Reshaping a minibinder against a bacterial acyl-CoA dehydrogenase domain

The surface this binder covers is mostly helical, with charged, polar and hydrophobic side chains and a short stretch of strand and loop. It belongs to a bacterial acyl-CoA dehydrogenase/oxidase N-terminal domain-containing protein, of which the sequence here may be just one domain. Nothing here has been tested at the bench: structures and binding effects alike are a model's predictions.

Target: MSNLDILLFDDQLSEEELIIKSSAKDYCQSELMPRILEANRKEVFDKSVYKEMGKLGFLGAPIKGYGCAGTNYVSYGLIAREIERVDSSYRSAFSVQTSLAMHAIYKFGSEEQKDFYLPQMAEGSLIGCFGLTESDAGSDPASMKTNAIEKTMVIF

Starting design, a 66-residue minibinder: GNEELKEFLLDEALILKEVMKKFGIDTSEIEELLSVVENAEYVTEEHFDKFEEIIDEAIEYIIENN

The predicted pose of the binder on its target:
Amino acid sequence: MSNLDILLFDDQLSEEELIIKSSAKDYCQSELMPRILEANRKEVFDKSVYKEMGKLGFLGAPIKGYGCAGTNYVSYGLIAREIERVDSSYRSAFSVQTSLAMHAIYKFGSEEQKDFYLPQMAEGSLIGCFGLTESDAGSDPASMKTNAIEKTMVIF
Amino acid sequence: GNEELKEFLLDEALILKEVMKKFGIDTSEIEELLSVVENAEYVTEEHFDKFEEIIDEAIEYIIENN
Repeated sequence: MSNLDILLFDDQLSEEELIIKSSAKDYCQSELMPRILEANRKEVFDKSVYKEMGKLGFLGAPIKGYGCAGTNYVSYGLIAREIERVDSSYRSAFSVQTSLAMHAIYKFGSEEQKDFYLPQMAEGSLIGCFGLTESDAGSDPASMKTNAIEKTMVIF
Repeated sequence: GNEELKEFLLDEALILKEVMKKFGIDTSEIEELLSVVENAEYVTEEHFDKFEEIIDEAIEYIIENN
């Protein structure tokens, strides 16, 4: 005889994760949403949003050290989801900053690059993404990855 | 919970896929991950580990081919 109970698996959030979710929700609804509703968001990207997110510890959230919050992946996902509820373009920019630009520097950057870029990107003072390839006047093969990061990363 | 993490991973994977297309990177692995996650009853640590692997490979490609 078999009893098949279909248990609804409910993955509860920790106290810290709930606080992070609440903080992200409050910021996104009180500060981000009014900006999106007021302006043509697709043609005006408000860089001050990055500094505000940086003050809240959202940028580079899962990275350990360098002024980053060092959250688990659940917390990072909760922040991203609250941004997505407001605007997909700001969510994409948020994810590119953390998961791609800062991640690339953290994984492949020199210690000098990590110490210089990551704290400023975590603050939202520097914004990174990967740009289009441009022609380059020769590079030393021994330092190719380090130089390529700075040449492929668009900072603004 | 888990349902929200599944949607987060799907959205994050779609963002990575668009970046990969922009740089001419083969998207087969991220498309396979999207399909696997989309059909999964719940997301696991293995799904996130695979996603990070694909990110790392894409970043290395961009760095080495620019």

Each step mutates the working design, the best binder so far, and is judged against it.

1. What does Ile62Glu do, where the binder's third helix rests on the target's Phe130? The variant ranks far lower, with no dependable pose, so the working design stands. A carboxylate is probably a poor substitute for hydrocarbon against an aromatic ring.

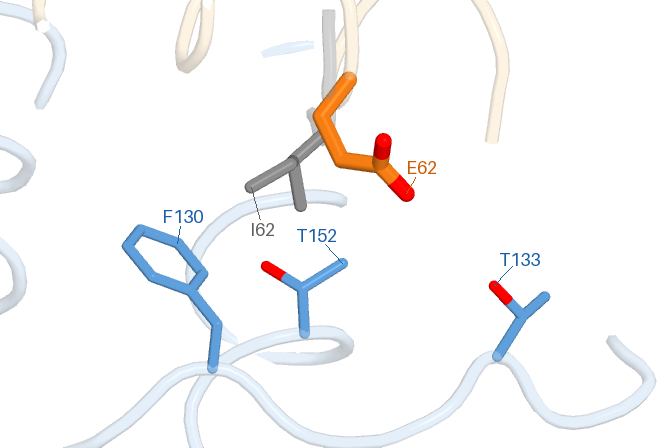
Ile62Glu laid onto the earlier design's pose, with the old side chain gray, the new one orange, and target residues Phe130, Thr133 and Thr152 blue. Dashes in these pictures mark polar contacts in a single prediction; the text counts only contacts that most of the models share.

2. How do Phe8Tyr, Phe23Trp and Ile55Ala fare together? In the first helix, Phe8 nestles among the target's Tyr73, Tyr76, Gly77, Ala80, Arg81 and Arg91, and Phe23 lies on its Phe130 and Gly131. Ile55, in the third helix, grazes target Ser99, Leu100 and His103. The trio comes out far behind in the prediction and is dropped. The model cannot place it reliably, and no single mutation can be blamed, although an added hydroxyl might crowd the enclosed site around position 8.

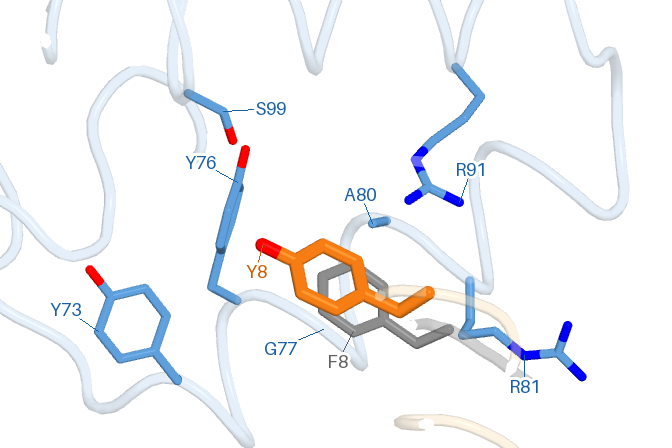
Phe8Tyr, with target residues including Tyr76, Gly77, Ala80 and Arg81.

3. What about Ile55Tyr with Ile63Ala? Ile55 makes only those glancing contacts, while Ile63 sits against the target's Phe108, Ala148 and Ile149. This is a much poorer predicted binder, again without a trustworthy pose, and it is discarded. Tyrosine may be too bulky, alanine may leave a hollow, or both.

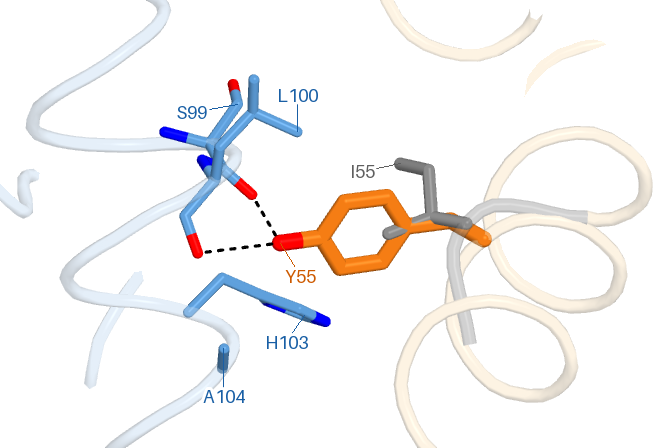
Ile55Tyr, with the target's Ser99, Leu100, His103 and Ala104.

4. What follows from Asp11Asn, Phe23Tyr and Ile59Phe? Asp11 forms a salt bridge with target Arg91, close to the like-charged Glu84. Phe23 lies on the target's Phe130 and Gly131, and Ile59 on its Ala104, Phe108 and Phe130. The variant is predicted to bind more weakly and is set aside. Tyr23 keeps the same partners and Phe59 reaches further, to target Ile149 and Thr152, but Asn11 loses the salt bridge. That loss could outweigh the added packing, though this step cannot separate the effects.

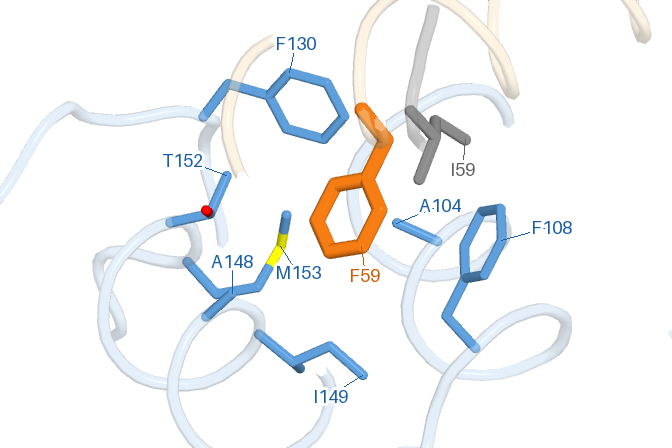
Ile59Phe, with target residues including Ala104, Phe108, Phe130 and Ile149.

5. What is the effect of Asn65Leu, at a position near the binder's end with no lasting target contact? It ranks lower and is not kept. Leucine finds no partner either, and the neighboring Asn66 picks up target Lys151, so the contacts do not explain the decline.

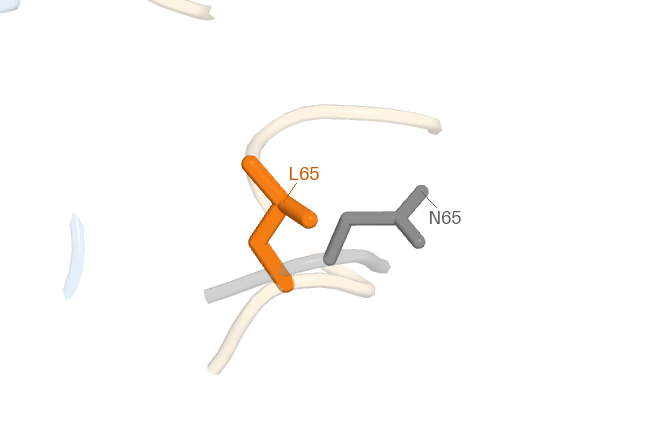
Asn65Leu, with no target residue near enough to draw.

6. How does the complex respond to Glu60Arg, a charge reversal in a side chain leaning on target Phe108? Predicted binding is essentially unchanged, and Glu60 stays. Arginine leans on the same ring, suggesting that the side chain's hydrocarbon stem matters more than its charge.

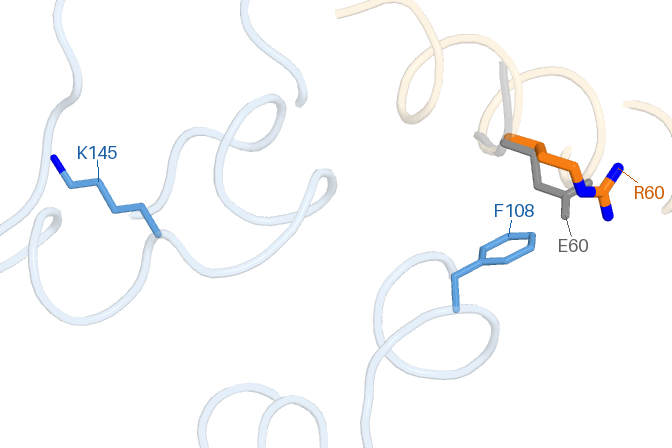
Glu60Arg, with the target's Phe108 and Lys145.

7. Where do Val19Leu and Glu45Asp lead? Val19, in the first helix, touches target Leu100, while Glu45, in the third, has no regular partner. The pair is predicted to bind much more tightly and enters the working design. Leu19 now spans the target's Leu100 and Phe130, Asp45 hydrogen-bonds to the backbone of target Leu4, and binder Glu4 gains a salt bridge to target Lys21. Fuller hydrophobic packing and a new polar anchor are both plausible causes.

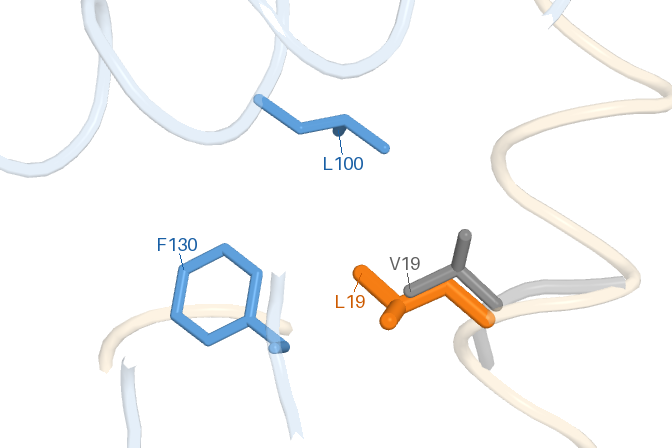
Val19Leu, with the target's Leu100 and Phe130.

8. What happens with Glu52Val, when the glutamate now rests on target His103 and pairs with target Lys107? The mutation is predicted to destabilize the complex, so Glu52 remains. Valine holds neither contact, presumably because it lacks both reach and charge.

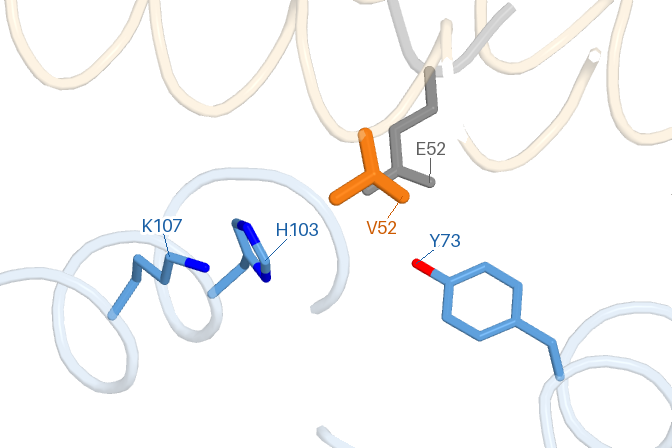
Glu52Val, with the target's Tyr73, His103 and Lys107.

9. How do Asn2Lys, Leu19Met and Phe23Trp compare? Asn2 has no steady partner, Leu19 spans target Leu100 and Phe130, and Phe23 covers target residues Phe130 to Leu132. The variant comes out about level in the prediction and is not adopted. Met19 keeps leucine's partners, Trp23 adds target Thr152, and Lys2 meets target Leu7, while binder Glu4 loses its bridge to target Lys21. Tryptophan thus seems tolerable here, which shifts suspicion in step 2 toward the other two mutations.

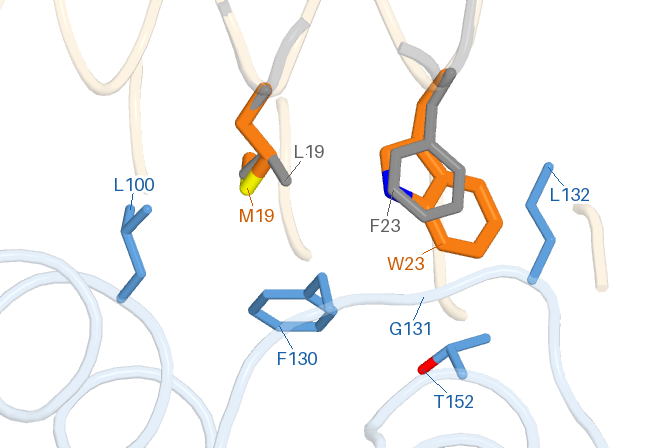
Phe23Trp and Leu19Met, with target residues including Leu100, Phe130 and Leu132.

10. What comes of Glu12Leu with Asp45Glu? Glu12 pairs with the target's Arg91 and hydrogen-bonds to its Ser95 and Ser99, while Asp45 bonds to the backbone of its Leu4. The variant ranks far lower, yields no credible pose, and is dropped. Since the starting design docks with Glu45, the likelier cause is leucine's inability to satisfy those polar groups, though the reversion may contribute.

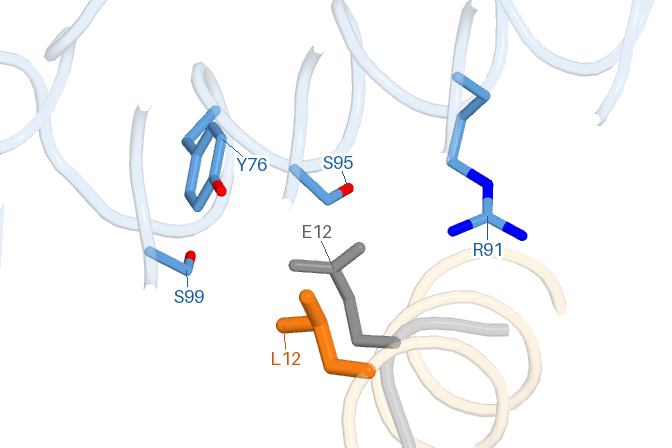
Glu12Leu, with the target's Tyr76, Arg91, Ser95 and Ser99.

11. What does Ile59Gln do among the target's Ala104, Phe108 and Phe130? It is predicted to bind far more weakly, and isoleucine stays. Glutamine gains a hydrogen bond to the backbone of target Leu100 but lets go of Phe108. That bond probably cannot repay the cost of burying an amide in a hydrophobic patch.

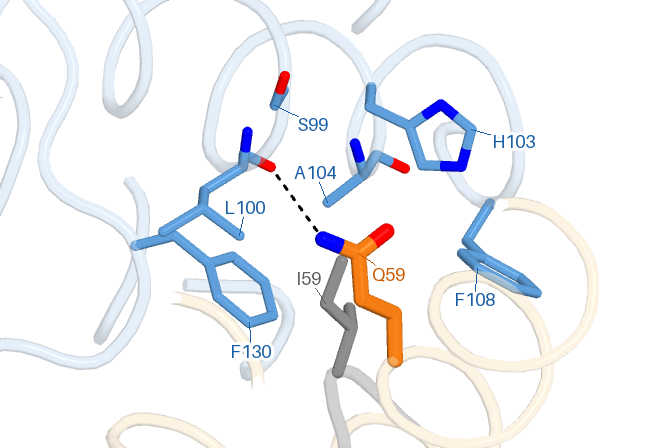
Ile59Gln, with target residues including Leu100, Ala104, Phe108 and Phe130.

12. And Leu5Lys, where the first helix lies against target Val74? This is a much poorer predicted binder and is left behind. Lysine still touches Val74, but the binder's Phe8 and Asp11 both lose hold of target Arg81, and its Glu4 loses target Lys21. A positive charge at this hydrophobic contact may unsettle the helix's seating.

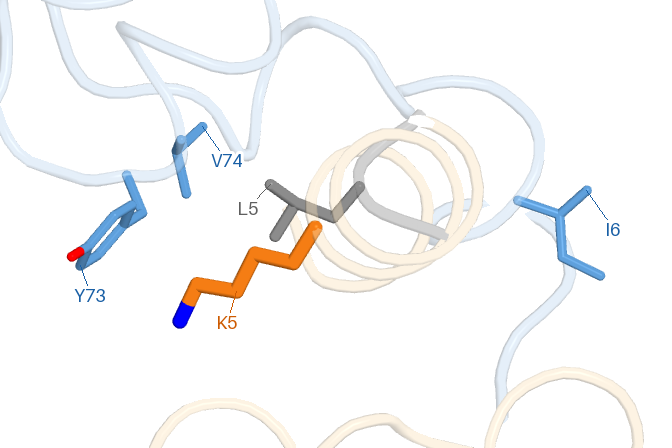
Leu5Lys, with the target's Ile6, Tyr73 and Val74.

13. What is the result of Glu4Ala, Phe8Thr and Ile63Phe? Glu4 pairs with the target's Lys21 and Arg85, Phe8 fits among its Tyr76, Gly77, Ala80 and Arg81, and Ile63 meets its Phe108, Ala148 and Ile149. The combination is predicted to destabilize the complex greatly and is abandoned. Phe63 extends to target Ala104, Phe130 and Met153, but Ala4 forms no salt bridges, and Thr8 trades most of the ring's packing for hydrogen bonds. The first helix's losses may dominate, although Phe63 could also be too large.

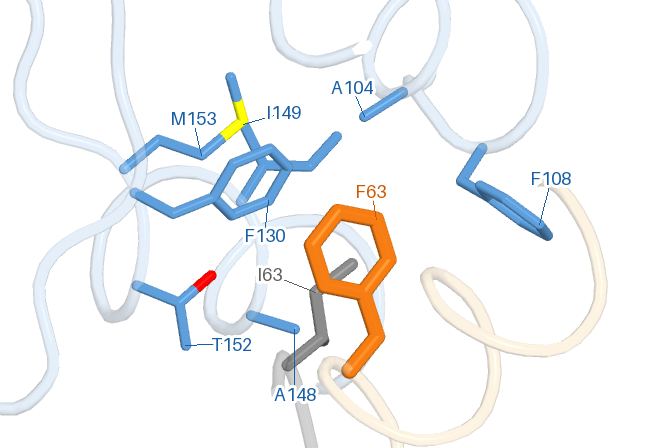
Ile63Phe, with target residues including Phe108, Phe130, Ile149 and Met153.

14. How do Glu4Asp, Lys22Gln and Ile55Gln turn out? Glu4 pairs with target Lys21 and Arg85, Lys22 bonds to the backbone of target Phe130, and Ile55 skims target Ser99, Leu100 and His103. The variant comes out ahead in the prediction and becomes the working design. Asp4 bridges the target's Arg81 and Arg85, Gln22 makes only faint contact, and Gln55 lies on target His103 while bonding to the backbone of target Ser99. Glutamine may offer a mix of reach and polarity that alanine and tyrosine lack at 55, but the credit cannot be divided.

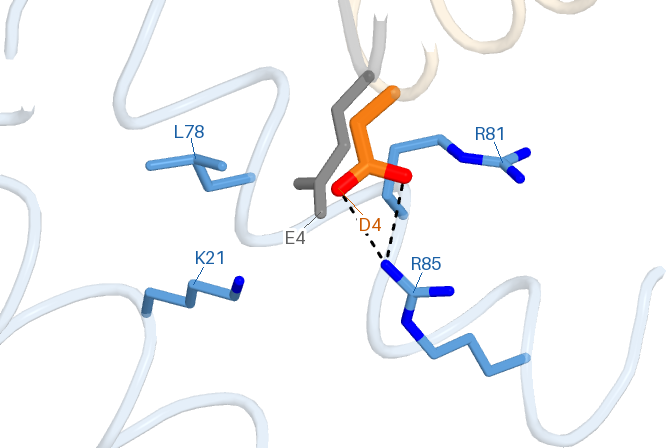
Glu4Asp, with the target's Lys21, Leu78, Arg81 and Arg85.

15. What does Ile63Leu change, now that the isoleucine touches target Phe108 and Ile149 but no longer Ala148? The variant is a better predicted binder and is carried forward. Leucine recovers Ala148, and elsewhere the binder's Gln55 and Asp45 gain hydrogen bonds to target His103 and Tyr73, respectively. With size unchanged, the different branching probably fits the patch better.

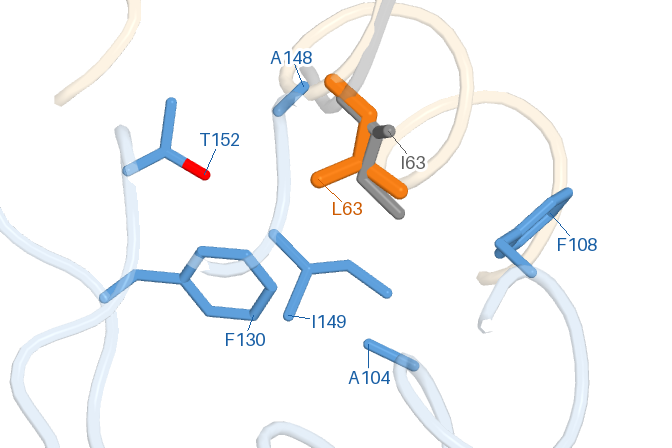
Ile63Leu, with target residues including Phe108, Ala148 and Ile149.

16. What do Phe48Met and Phe51Tyr bring to the third helix? Phe48 rests on the target's Leu4 and Tyr73, while Phe51 has no consistent target contact. The pair is predicted to bind more weakly and is not kept. Met48 retains only Tyr73, Tyr51 just brushes target Ser99, and binder Asp45 loses its bond to Tyr73. Losing the broad ring at 48 is a plausible cause, though not an isolated one.

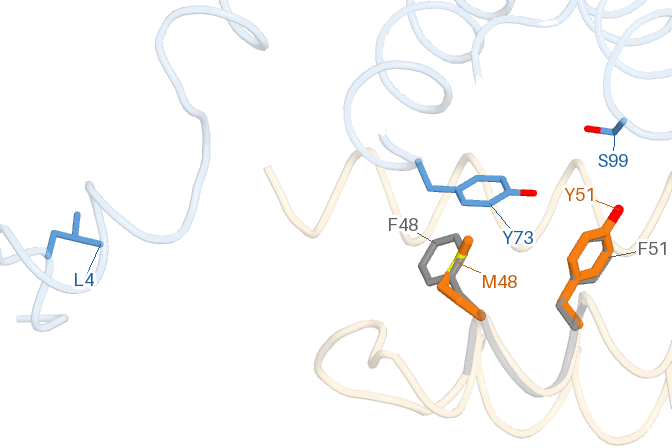
Phe48Met and Phe51Tyr, with the target's Leu4, Tyr73 and Ser99.

The best design overall comes from step 15 and carries Glu4Asp, Val19Leu, Lys22Gln, Glu45Asp, Ile55Gln and Ile63Leu. It ranks far higher than the start, with a confidently predicted interface.

Final design: GNEDLKEFLLDEALILKELMKQFGIDTSEIEELLSVVENAEYVTDEHFDKFEEIQDEAIEYILENN

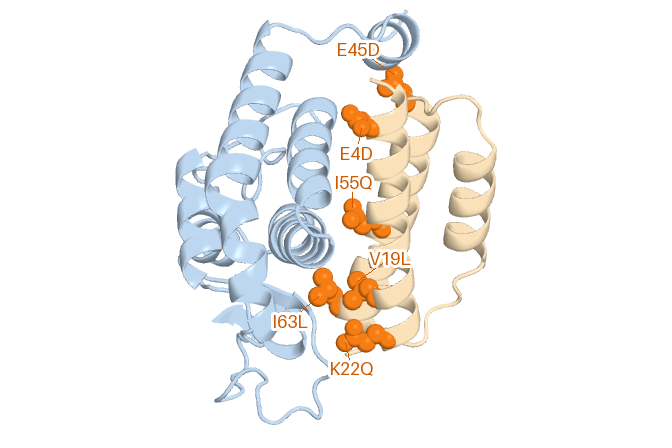
The whole final complex, with the target pale blue, the binder pale orange, and side chains that differ from the start as orange spheres.

What does this target want from a binder? The predictions favor hydrophobic side chains over its patch of Leu100, Ala104, Phe108, Phe130, Ala148 and Ile149: isoleucine at binder positions 59 and 62, leucine at 63 and, on evidence from combined mutations, leucine or methionine at 19 and an aromatic ring at 23. They also favor binder Leu5 against target Val74 and, less certainly, phenylalanine at 8 and 48.

Polar parts of the target appear to want matching partners: binder Asp4, Asp11 and Glu12 near its Arg81, Arg85, Arg91 and serines, Asp45 near its Tyr73, and Gln55 beside its His103, all supported by combined mutations. Binder Glu52 is favored over valine, while position 60 accepts either charge. The predictions argue against putting polar or charged groups at 5, 59 or 62, stripping the acidic anchors, or assuming that a larger side chain with more contacts makes a better design.